Biochemist: Which surface of the target does the binder cover?

Structural biologist: The target is a putative quinol monooxygenase from Oxalobacteraceae, and the binder, a 90-residue minibinder, lays its sheet across a helical stretch and the neighbouring strand. Every structure and outcome here is computed, not measured.

Biochemist: These are the starting sequences.

Target: MQELIVIATLSAKPGHEAVIKAAVERIVPPTRAEDGCTRYDPHIDLEHPGRYVIVEAWRDAEAHQRHLATPHFLELVKTIDGLADIQILKLNQLL

Binder: DEYKMSEEELKERIIEKFEERGYEVTQIAADFDEEKGYWYIYVSAEGDKVYNILFRLNPEDKEFEIIFISGDEKDKKEMKKLLKKIIKEL

Predicted complex (target, then binder):
Amino acid sequence: MQELIVIATLSAKPGHEAVIKAAVERIVPPTRAEDGCTRYDPHIDLEHPGRYVIVEAWRDAEAHQRHLATPHFLELVKTIDGLADIQILKLNQLL
Amino acid sequence: DEYKMSEEELKERIIEKFEERGYEVTQIAADFDEEKGYWYIYVSAEGDKVYNILFRLNPEDKEFEIIFISGDEKDKKEMKKLLKKIIKEL
């Protein structure tokens, strides 16, 4: 079964980088414990220090949809709203 | 307080409005932020394709803003129009 690959980018507004970084750090342990989460790795964009990129792998699309409905995901959203932009890409592995 | 709809009631109404339009709601979550005064709502709605929608709603004036929505620009525009209608009917 091919996993769903997800790239989530959080772009902090100027002055809010540390708050966004902390929020990303907080969501990692509960997300990694979710059924169907096979990878959840946060990164800092080397060319844009206030941009955080999470590389994710999920057993299937349903597992990712359940993740978006979790309390820890909604808590992240509440924390970053007004302080950062979020973009989520859903990908099939090409090769 | 001034907004009286419970979380369960809000979720049930949202599901109903999506279903009236031919969507199946497969995931829904809602949480009220007391400090900001907004509902934060996630919906997974299935029609011809699956839509993943995260938005905030001001219950006092029914203003909303989409935080995240899946799909291309056409899908996003279409779902924005749909959500506007649904929120007015809550």

What do the binder replacements Tyr42Leu + Ser44Ile do? Tyr42 rests on target Leu68 and Ala69, and Ser44 hydrogen-bonds to target Gln65.

Structural biologist: Predicted binding is unchanged, so the starting design stays. Leu42 covers the same residues, and Ile44 trades the hydrogen bond for packing, apparently an even exchange.

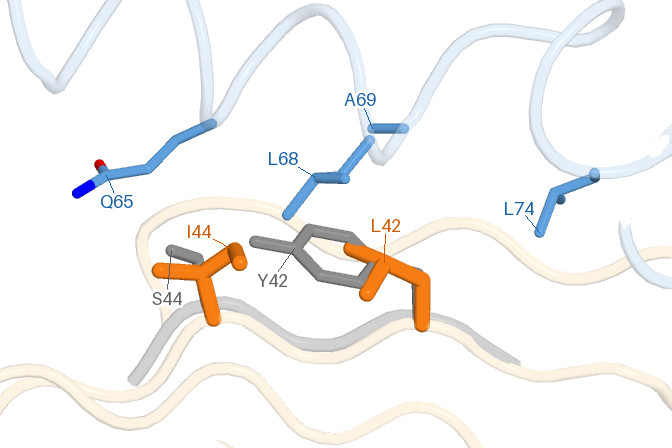
Tyr42Leu + Ser44Ile near target Gln65, Leu68, Ala69 and Leu74, with old side chains gray, new ones orange and target residues blue. Only one of the repeated predictions is pictured each time, with dashes for its possible hydrogen bonds; the text counts only contacts that most of the models share.

Biochemist: What about Asp31Leu + Phe68His? Asp31 forms a salt bridge with target Lys78 but lies near target Glu75, and Phe68 touches target Ile88.

Structural biologist: This candidate comes out ahead in the prediction and becomes the best design so far. Leu31 lies against target Leu74, Glu75 and Lys78, while His68 keeps the Ile88 contact. Removing a repulsion and covering nonpolar atoms probably helps, though neither replacement is isolated.

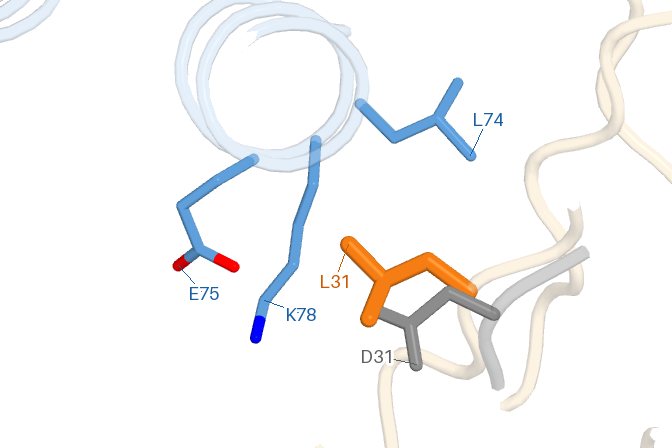
Asp31Leu with target Leu74, Glu75 and Lys78.

Biochemist: And Ile28Val + Leu54Ile + Ile67Phe? Ile28 has no steady contact, Leu54 sits on target Phe73 and Val77, and Ile67 grazes target Val77 and Ile86.

Structural biologist: The set is predicted to be beneficial, and all three carry forward. Val28 still has no steady contact, Ile54 keeps the same partners, and Phe67 packs against target Val77 and Asp81. The larger ring may fill space that isoleucine leaves open.

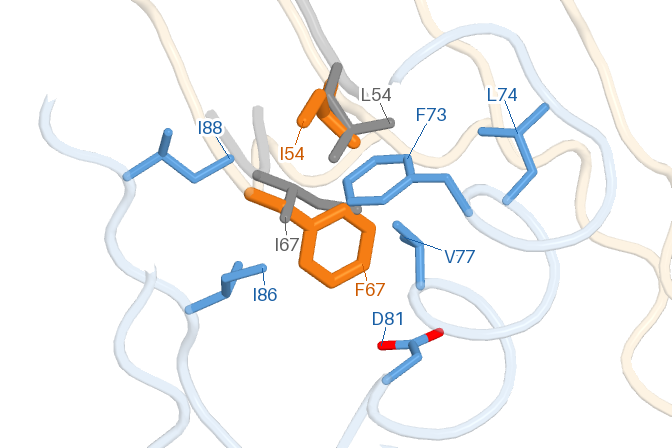
Leu54Ile + Ile67Phe with target Phe73, Leu74, Val77, Asp81, Ile86 and Ile88.

Biochemist: How does Tyr40Asn + Ser44Glu + Asn52His fare? Tyr40 lies on target Val77, Lys78 and Asp81, hydrogen-bonding to the last. Ser44 and Asn52 now only brush target Gln65, and Asn52 also Lys90.

Structural biologist: It falls far behind the best design so far in the prediction. The binder docks differently, with all three new side chains making only glancing contact. Losing the tyrosine ring plausibly removes an anchor.

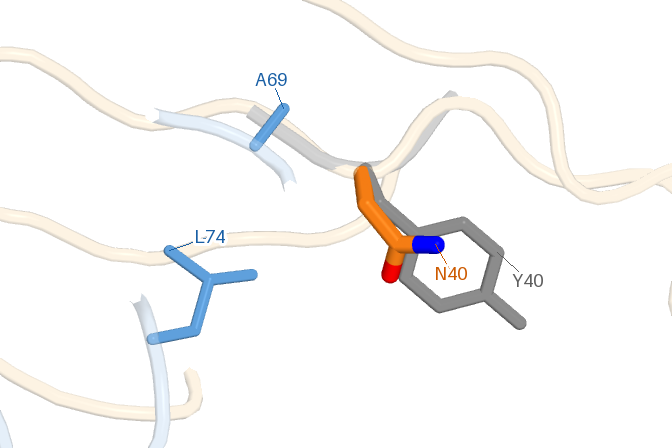
Tyr40Asn with target Ala69 and Leu74, the two designs superimposed.

Biochemist: Take Tyr42Trp + Ile54Leu. Tyr42 now covers target Gln65, Leu68 and Ala69, and Ile54 meets target Phe73 and Val77.

Structural biologist: Predicted binding is sharply reduced. Both positions keep their partners, but binder Gln27 loses target Arg66 and binder His68 loses target Ile88. The bulkier tryptophan may nudge the sheet, although the contacts hardly explain so large a drop.

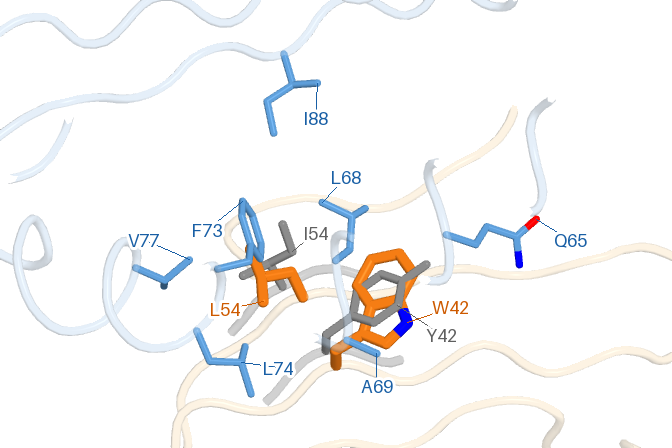
Tyr42Trp + Ile54Leu with target Gln65, Leu68, Ala69, Phe73, Leu74, Val77 and Ile88.

Biochemist: What happens with Tyr40Lys + His68Phe, where the tyrosine spans target Val77, Lys78 and Asp81 and the histidine touches target Ile88?

Structural biologist: That is predicted to be very damaging. The pose changes: Lys40 moves to target Leu74, and Phe68 takes over the tyrosine's patch. Phenylalanine at 68 is compatible with the original pose in the starting design, so suspicion falls on the lysine.

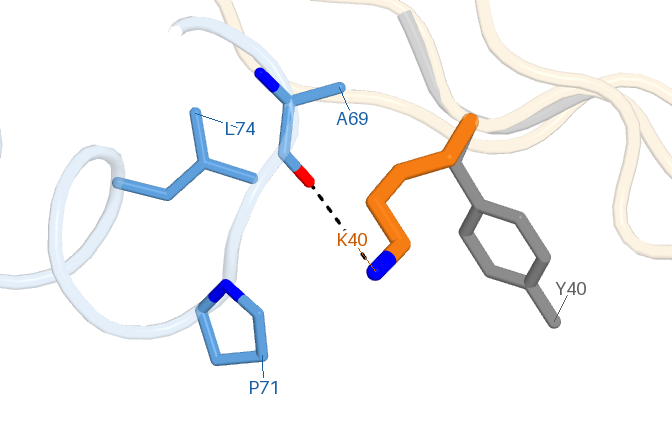
Tyr40Lys with target Ala69, Pro71 and Leu74, the two designs superimposed.

Biochemist: Consider Leu31Arg + Val50Arg + Phe67Arg. Leu31 contacts target Leu74, Glu75 and Lys78, Val50 skims target Gln65, and Phe67 rests on target Val77 and Asp81.

Structural biologist: The prediction puts it well behind. Arg31 pairs with target Glu75 but sits near the positive Lys78, Arg50 only skims Gln65, and Arg67 pairs with Asp81 while giving up Val77. Exposed salt bridges seem a poor substitute for nonpolar packing here.

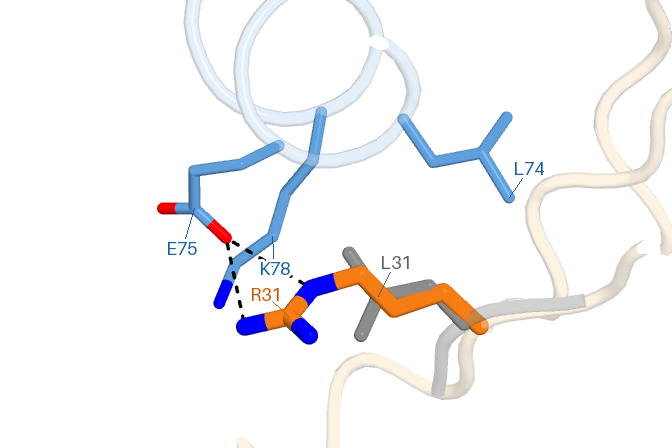
Leu31Arg with target Leu74, Glu75 and Lys78.

Biochemist: And Leu31Asp + Arg56Tyr? Leu31 has those same neighbours, and Arg56 forms a salt bridge with target Asp81.

Structural biologist: The pair is predicted to be strongly deleterious. Asp31 bridges to target Lys78 but no longer covers Leu74, and Tyr56 offers Asp81 a hydrogen bond instead of a countercharge. Either loss could matter.

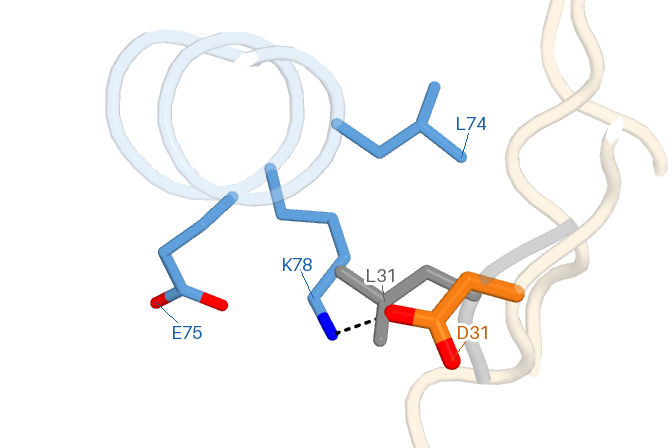
Leu31Asp with target Leu74, Glu75 and Lys78.

Biochemist: What of Leu31Glu + Phe67Val, changing the leucine beside target Leu74 and the ring on target Val77 and Asp81?

Structural biologist: Predicted binding is greatly reduced. Glu31 reaches target Leu74 and Lys78 but lies close to the negative Glu75, and Val67 keeps only Val77. With opposite target charges flanking position 31, either sign probably meets some repulsion.

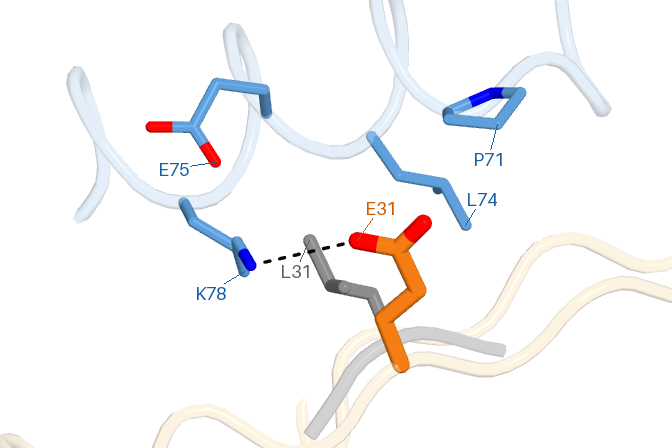
Leu31Glu with target Pro71, Leu74, Glu75 and Lys78.

Biochemist: How about Tyr42Ile + Phe67Arg? The tyrosine lies over target Gln65, Leu68 and Ala69, the phenylalanine over target Val77 and Asp81.

Structural biologist: This one comes out far behind in the prediction. Ile42 shifts to target Leu68, Phe73 and Leu74. Arg67 again pairs with target Asp81, and again binder Arg56 stops packing there, so the arginines may compete.

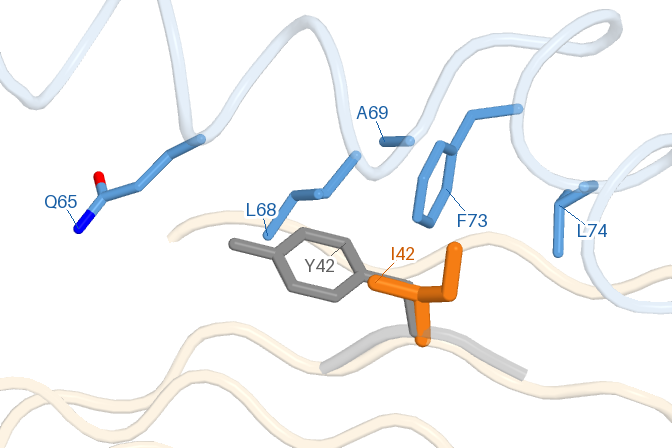
Tyr42Ile with target Gln65, Leu68, Ala69, Phe73 and Leu74.

Biochemist: Then Tyr40Glu + Tyr42Trp + Ile54Gln? Between them, the old residues cover target Gln65, Leu68, Ala69, Phe73, Val77, Lys78 and Asp81.

Structural biologist: The combination is predicted to be severely damaging. No reliable binding arrangement emerges, so new contacts cannot be assigned. Putting polar groups against the target's nonpolar centre is a likely cause.

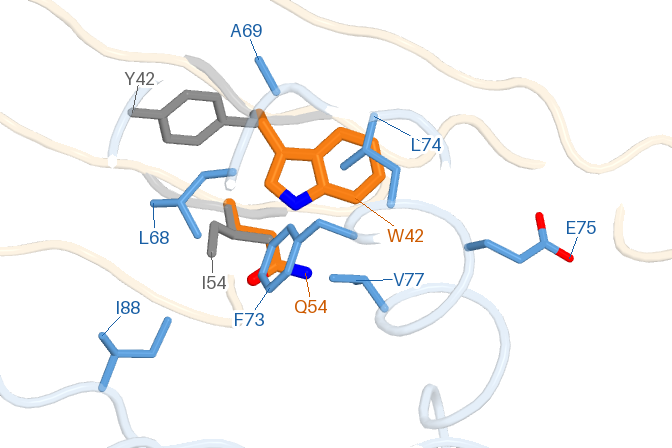
Tyr42Trp + Ile54Gln overlaid on the earlier pose, with target Leu68, Ala69, Phe73, Leu74, Glu75, Val77 and Ile88.

Biochemist: In the binder's loops, what does Lys36Leu + Ser70Gln do? Lys36 lightly touches target Lys78 and Asp81, and Ser70 target Lys90.

Structural biologist: Predicted binding is reduced, though less drastically. Gln70 gains a hydrogen bond to target Lys90, while Leu36 finds no steady partner. Perhaps the lysine's charge is useful near Asp81, but the contacts leave this unsettled.

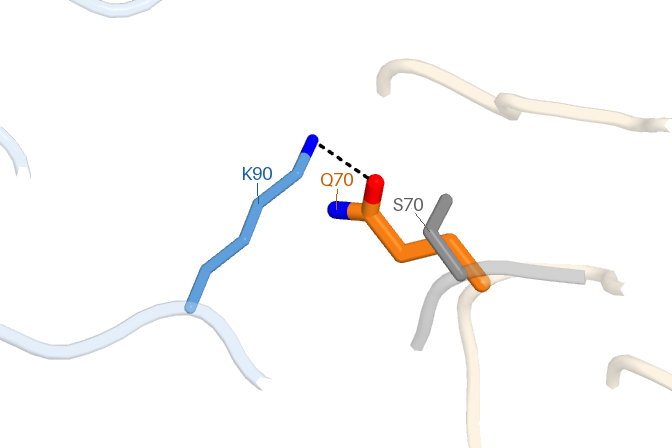
Ser70Gln with target Lys90.

Biochemist: And Gln27Glu + Tyr40Arg + Ser44Trp? Gln27 leans on target Arg66, Tyr40 on target Val77, Lys78 and Asp81, and Ser44 is just within reach of target Gln65.

Structural biologist: It trails badly in the prediction. In a different pose, Glu27 pairs with target Lys90, Arg40 hydrogen-bonds to the backbone of target Ala69, and Trp44 meets target Ile88. Once more, losing Tyr40 accompanies a displaced binder, suggesting that it sets the alignment.

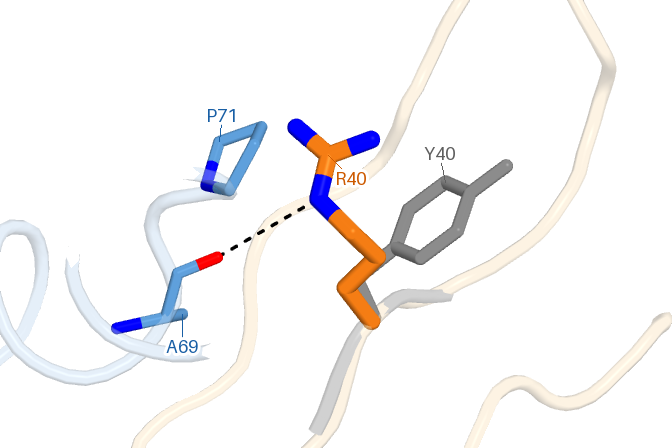
Tyr40Arg with target Ala69 and Pro71, the two designs superimposed.

Biochemist: What about Ala29Val + Tyr42His? Both old residues touch target Ala69, and Tyr42 also meets Gln65 and Leu68.

Structural biologist: They are predicted to be highly deleterious. Val29 moves to target Leu74, His42 retains only Ala69, and binder Tyr40 and Ile54 both lose target Val77. Extra bulk at 29 may prop the sheet away from the helix.

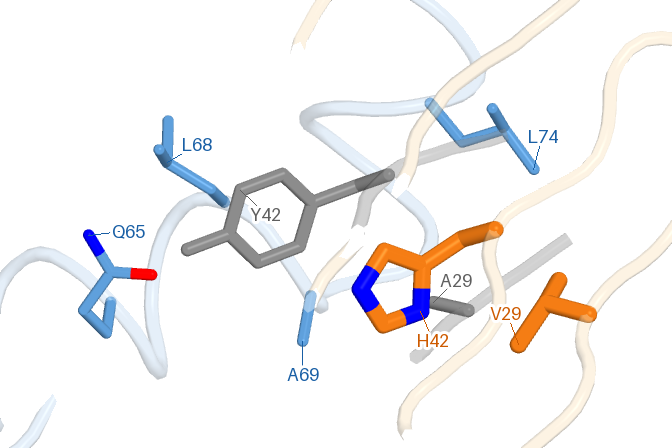
Ala29Val + Tyr42His with target Gln65, Leu68, Ala69 and Leu74.

Biochemist: Take Leu31Met + Tyr40Gln + Tyr42Phe, whose original residues lie by target Leu74, Val77 and Leu68, respectively.

Structural biologist: Predicted binding is much reduced, and the binder sits differently. Met31 meets target Ala69 and Thr70, Gln40 meets Leu74, and Phe42 meets Phe73, Leu74 and Val77. The other replacements are conservative, so losing Tyr40 is the likeliest cause.

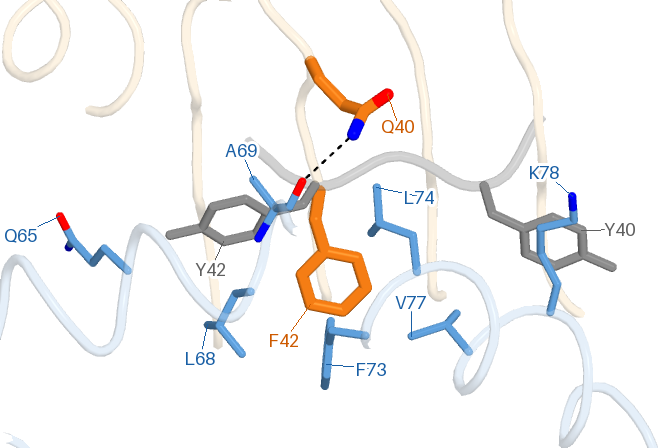
Tyr40Gln + Tyr42Phe with target Gln65, Leu68, Ala69, Phe73, Leu74, Val77 and Lys78.

Biochemist: And Gln27Asn + His68Phe, where the old residues contact target Arg66 and Ile88, respectively?

Structural biologist: These are predicted to be neutral and are not kept. Asn27 only grazes target Gln65, Arg66 and Ala69, and Phe68 stays on Ile88. Either ring seems acceptable, which points to Leu31 as the source of the earlier gain.

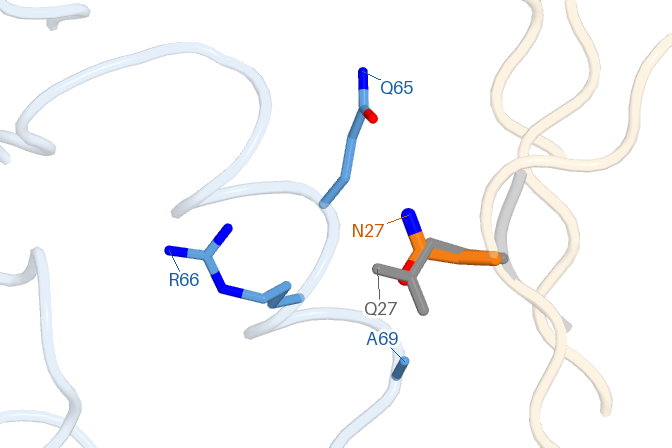
Gln27Asn with target Gln65, Arg66 and Ala69.

Biochemist: How does Gln27Trp + Ala29Ile + Tyr42Asn fare? The old residues cover target Gln65, Arg66, Leu68 and Ala69.

Structural biologist: It lands far behind in the prediction. Trp27 meets target Ala69, Ile29 meets Pro71 and Leu74, and Asn42 touches Leu74 and hydrogen-bonds to the Leu68 backbone. Binder Tyr40 and Ile54 again lose target Val77, consistent with crowding at 29, though position 42 changes both times.

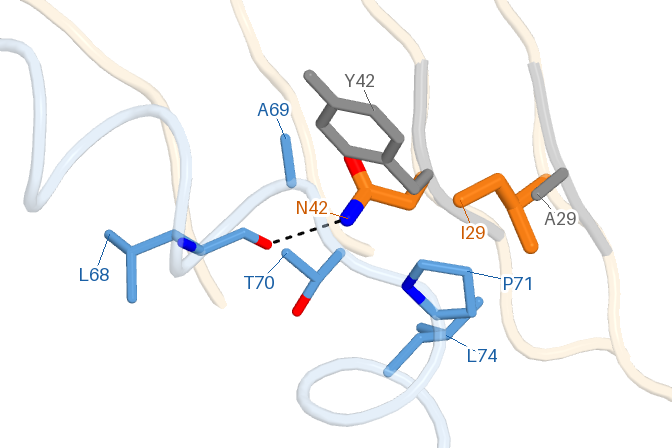
Ala29Ile + Tyr42Asn with target Leu68, Ala69, Thr70, Pro71 and Leu74, the two designs superimposed.

Biochemist: What of Leu31Tyr + Ser70Asp? Leu31 sits among target Leu74, Glu75 and Lys78, and Ser70 brushes target Lys90.

Structural biologist: The pair is predicted to be tolerated, leaving the best design so far in place. Tyr31 packs against target Leu74 and Lys78 and hydrogen-bonds to Glu75, while Asp70 bridges to Lys90. An uncharged ring can apparently do the leucine's job.

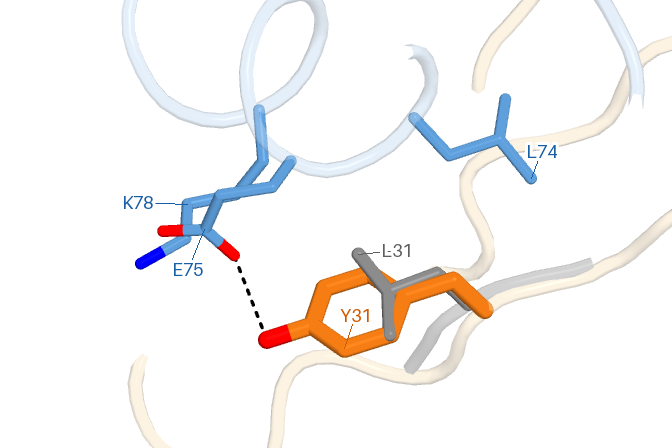
Leu31Tyr with target Leu74, Glu75 and Lys78.

Biochemist: And Ser44Ala + Asn52Glu? Both old residues have only marginal contact with target Gln65, as does Asn52 with target Lys90.

Structural biologist: Predicted binding is improved, and both are kept. Ala44 remains peripheral, while Glu52 forms a salt bridge with target Lys90. That bridge, added without sacrificing packing, probably helps, although Asp70 reaches the same lysine without a net gain, and alanine may contribute.

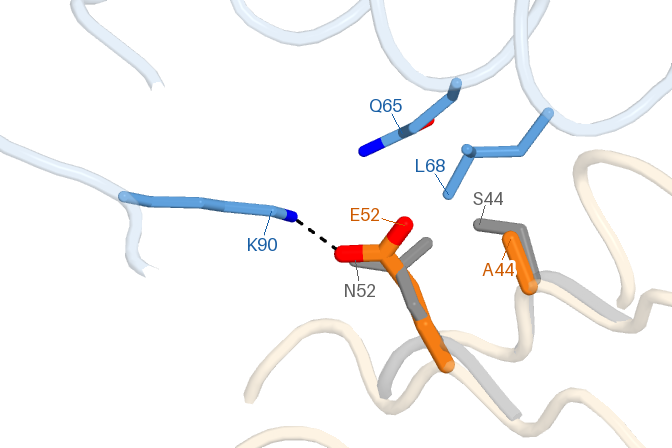
Ser44Ala + Asn52Glu with target Gln65, Leu68 and Lys90.

Biochemist: Which design is best overall?

Structural biologist: That last candidate, which comes out far ahead of the start and has a confidently predicted interface. It carries Ile28Val + Asp31Leu + Ser44Ala + Asn52Glu + Leu54Ile + Ile67Phe + Phe68His.

Final binder: DEYKMSEEELKERIIEKFEERGYEVTQVAALFDEEKGYWYIYVAAEGDKVYEIIFRLNPEDKEFEIFHISGDEKDKKEMKKLLKKIIKEL

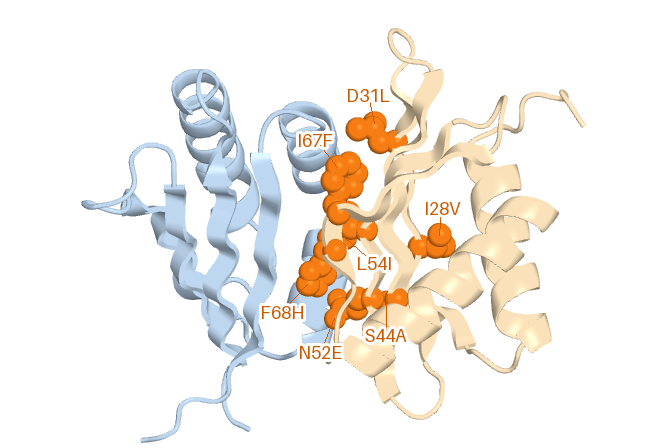
The final complex, with the target pale blue, the binder pale orange and side chains that differ from the start as orange spheres.

Biochemist: So what does this target want from a binder?

Structural biologist: The predictions favor nonpolar cover around target Phe73 and Val77, supplied by binder Tyr40, Ile54 and Phe67, with Tyr40 also hydrogen-bonding to target Asp81. They favor tyrosine at 42 over target Leu68 and Ala69, although leucine is tolerated in the starting design, and a small residue at 29. Position 31 suits an uncharged leucine or tyrosine against target Leu74, and position 68 a ring on target Ile88. At the edges, the favored charges are binder Arg56 opposite target Asp81 and binder Glu52 opposite target Lys90.

Since the replacements come in groups, each preference is an inference. With that caution, the predictions argue against replacing Tyr40 with a polar or charged residue, placing charge at 31, enlarging 29, putting tryptophan or a small polar residue at 42, and trading the packing of Phe67 for a salt bridge.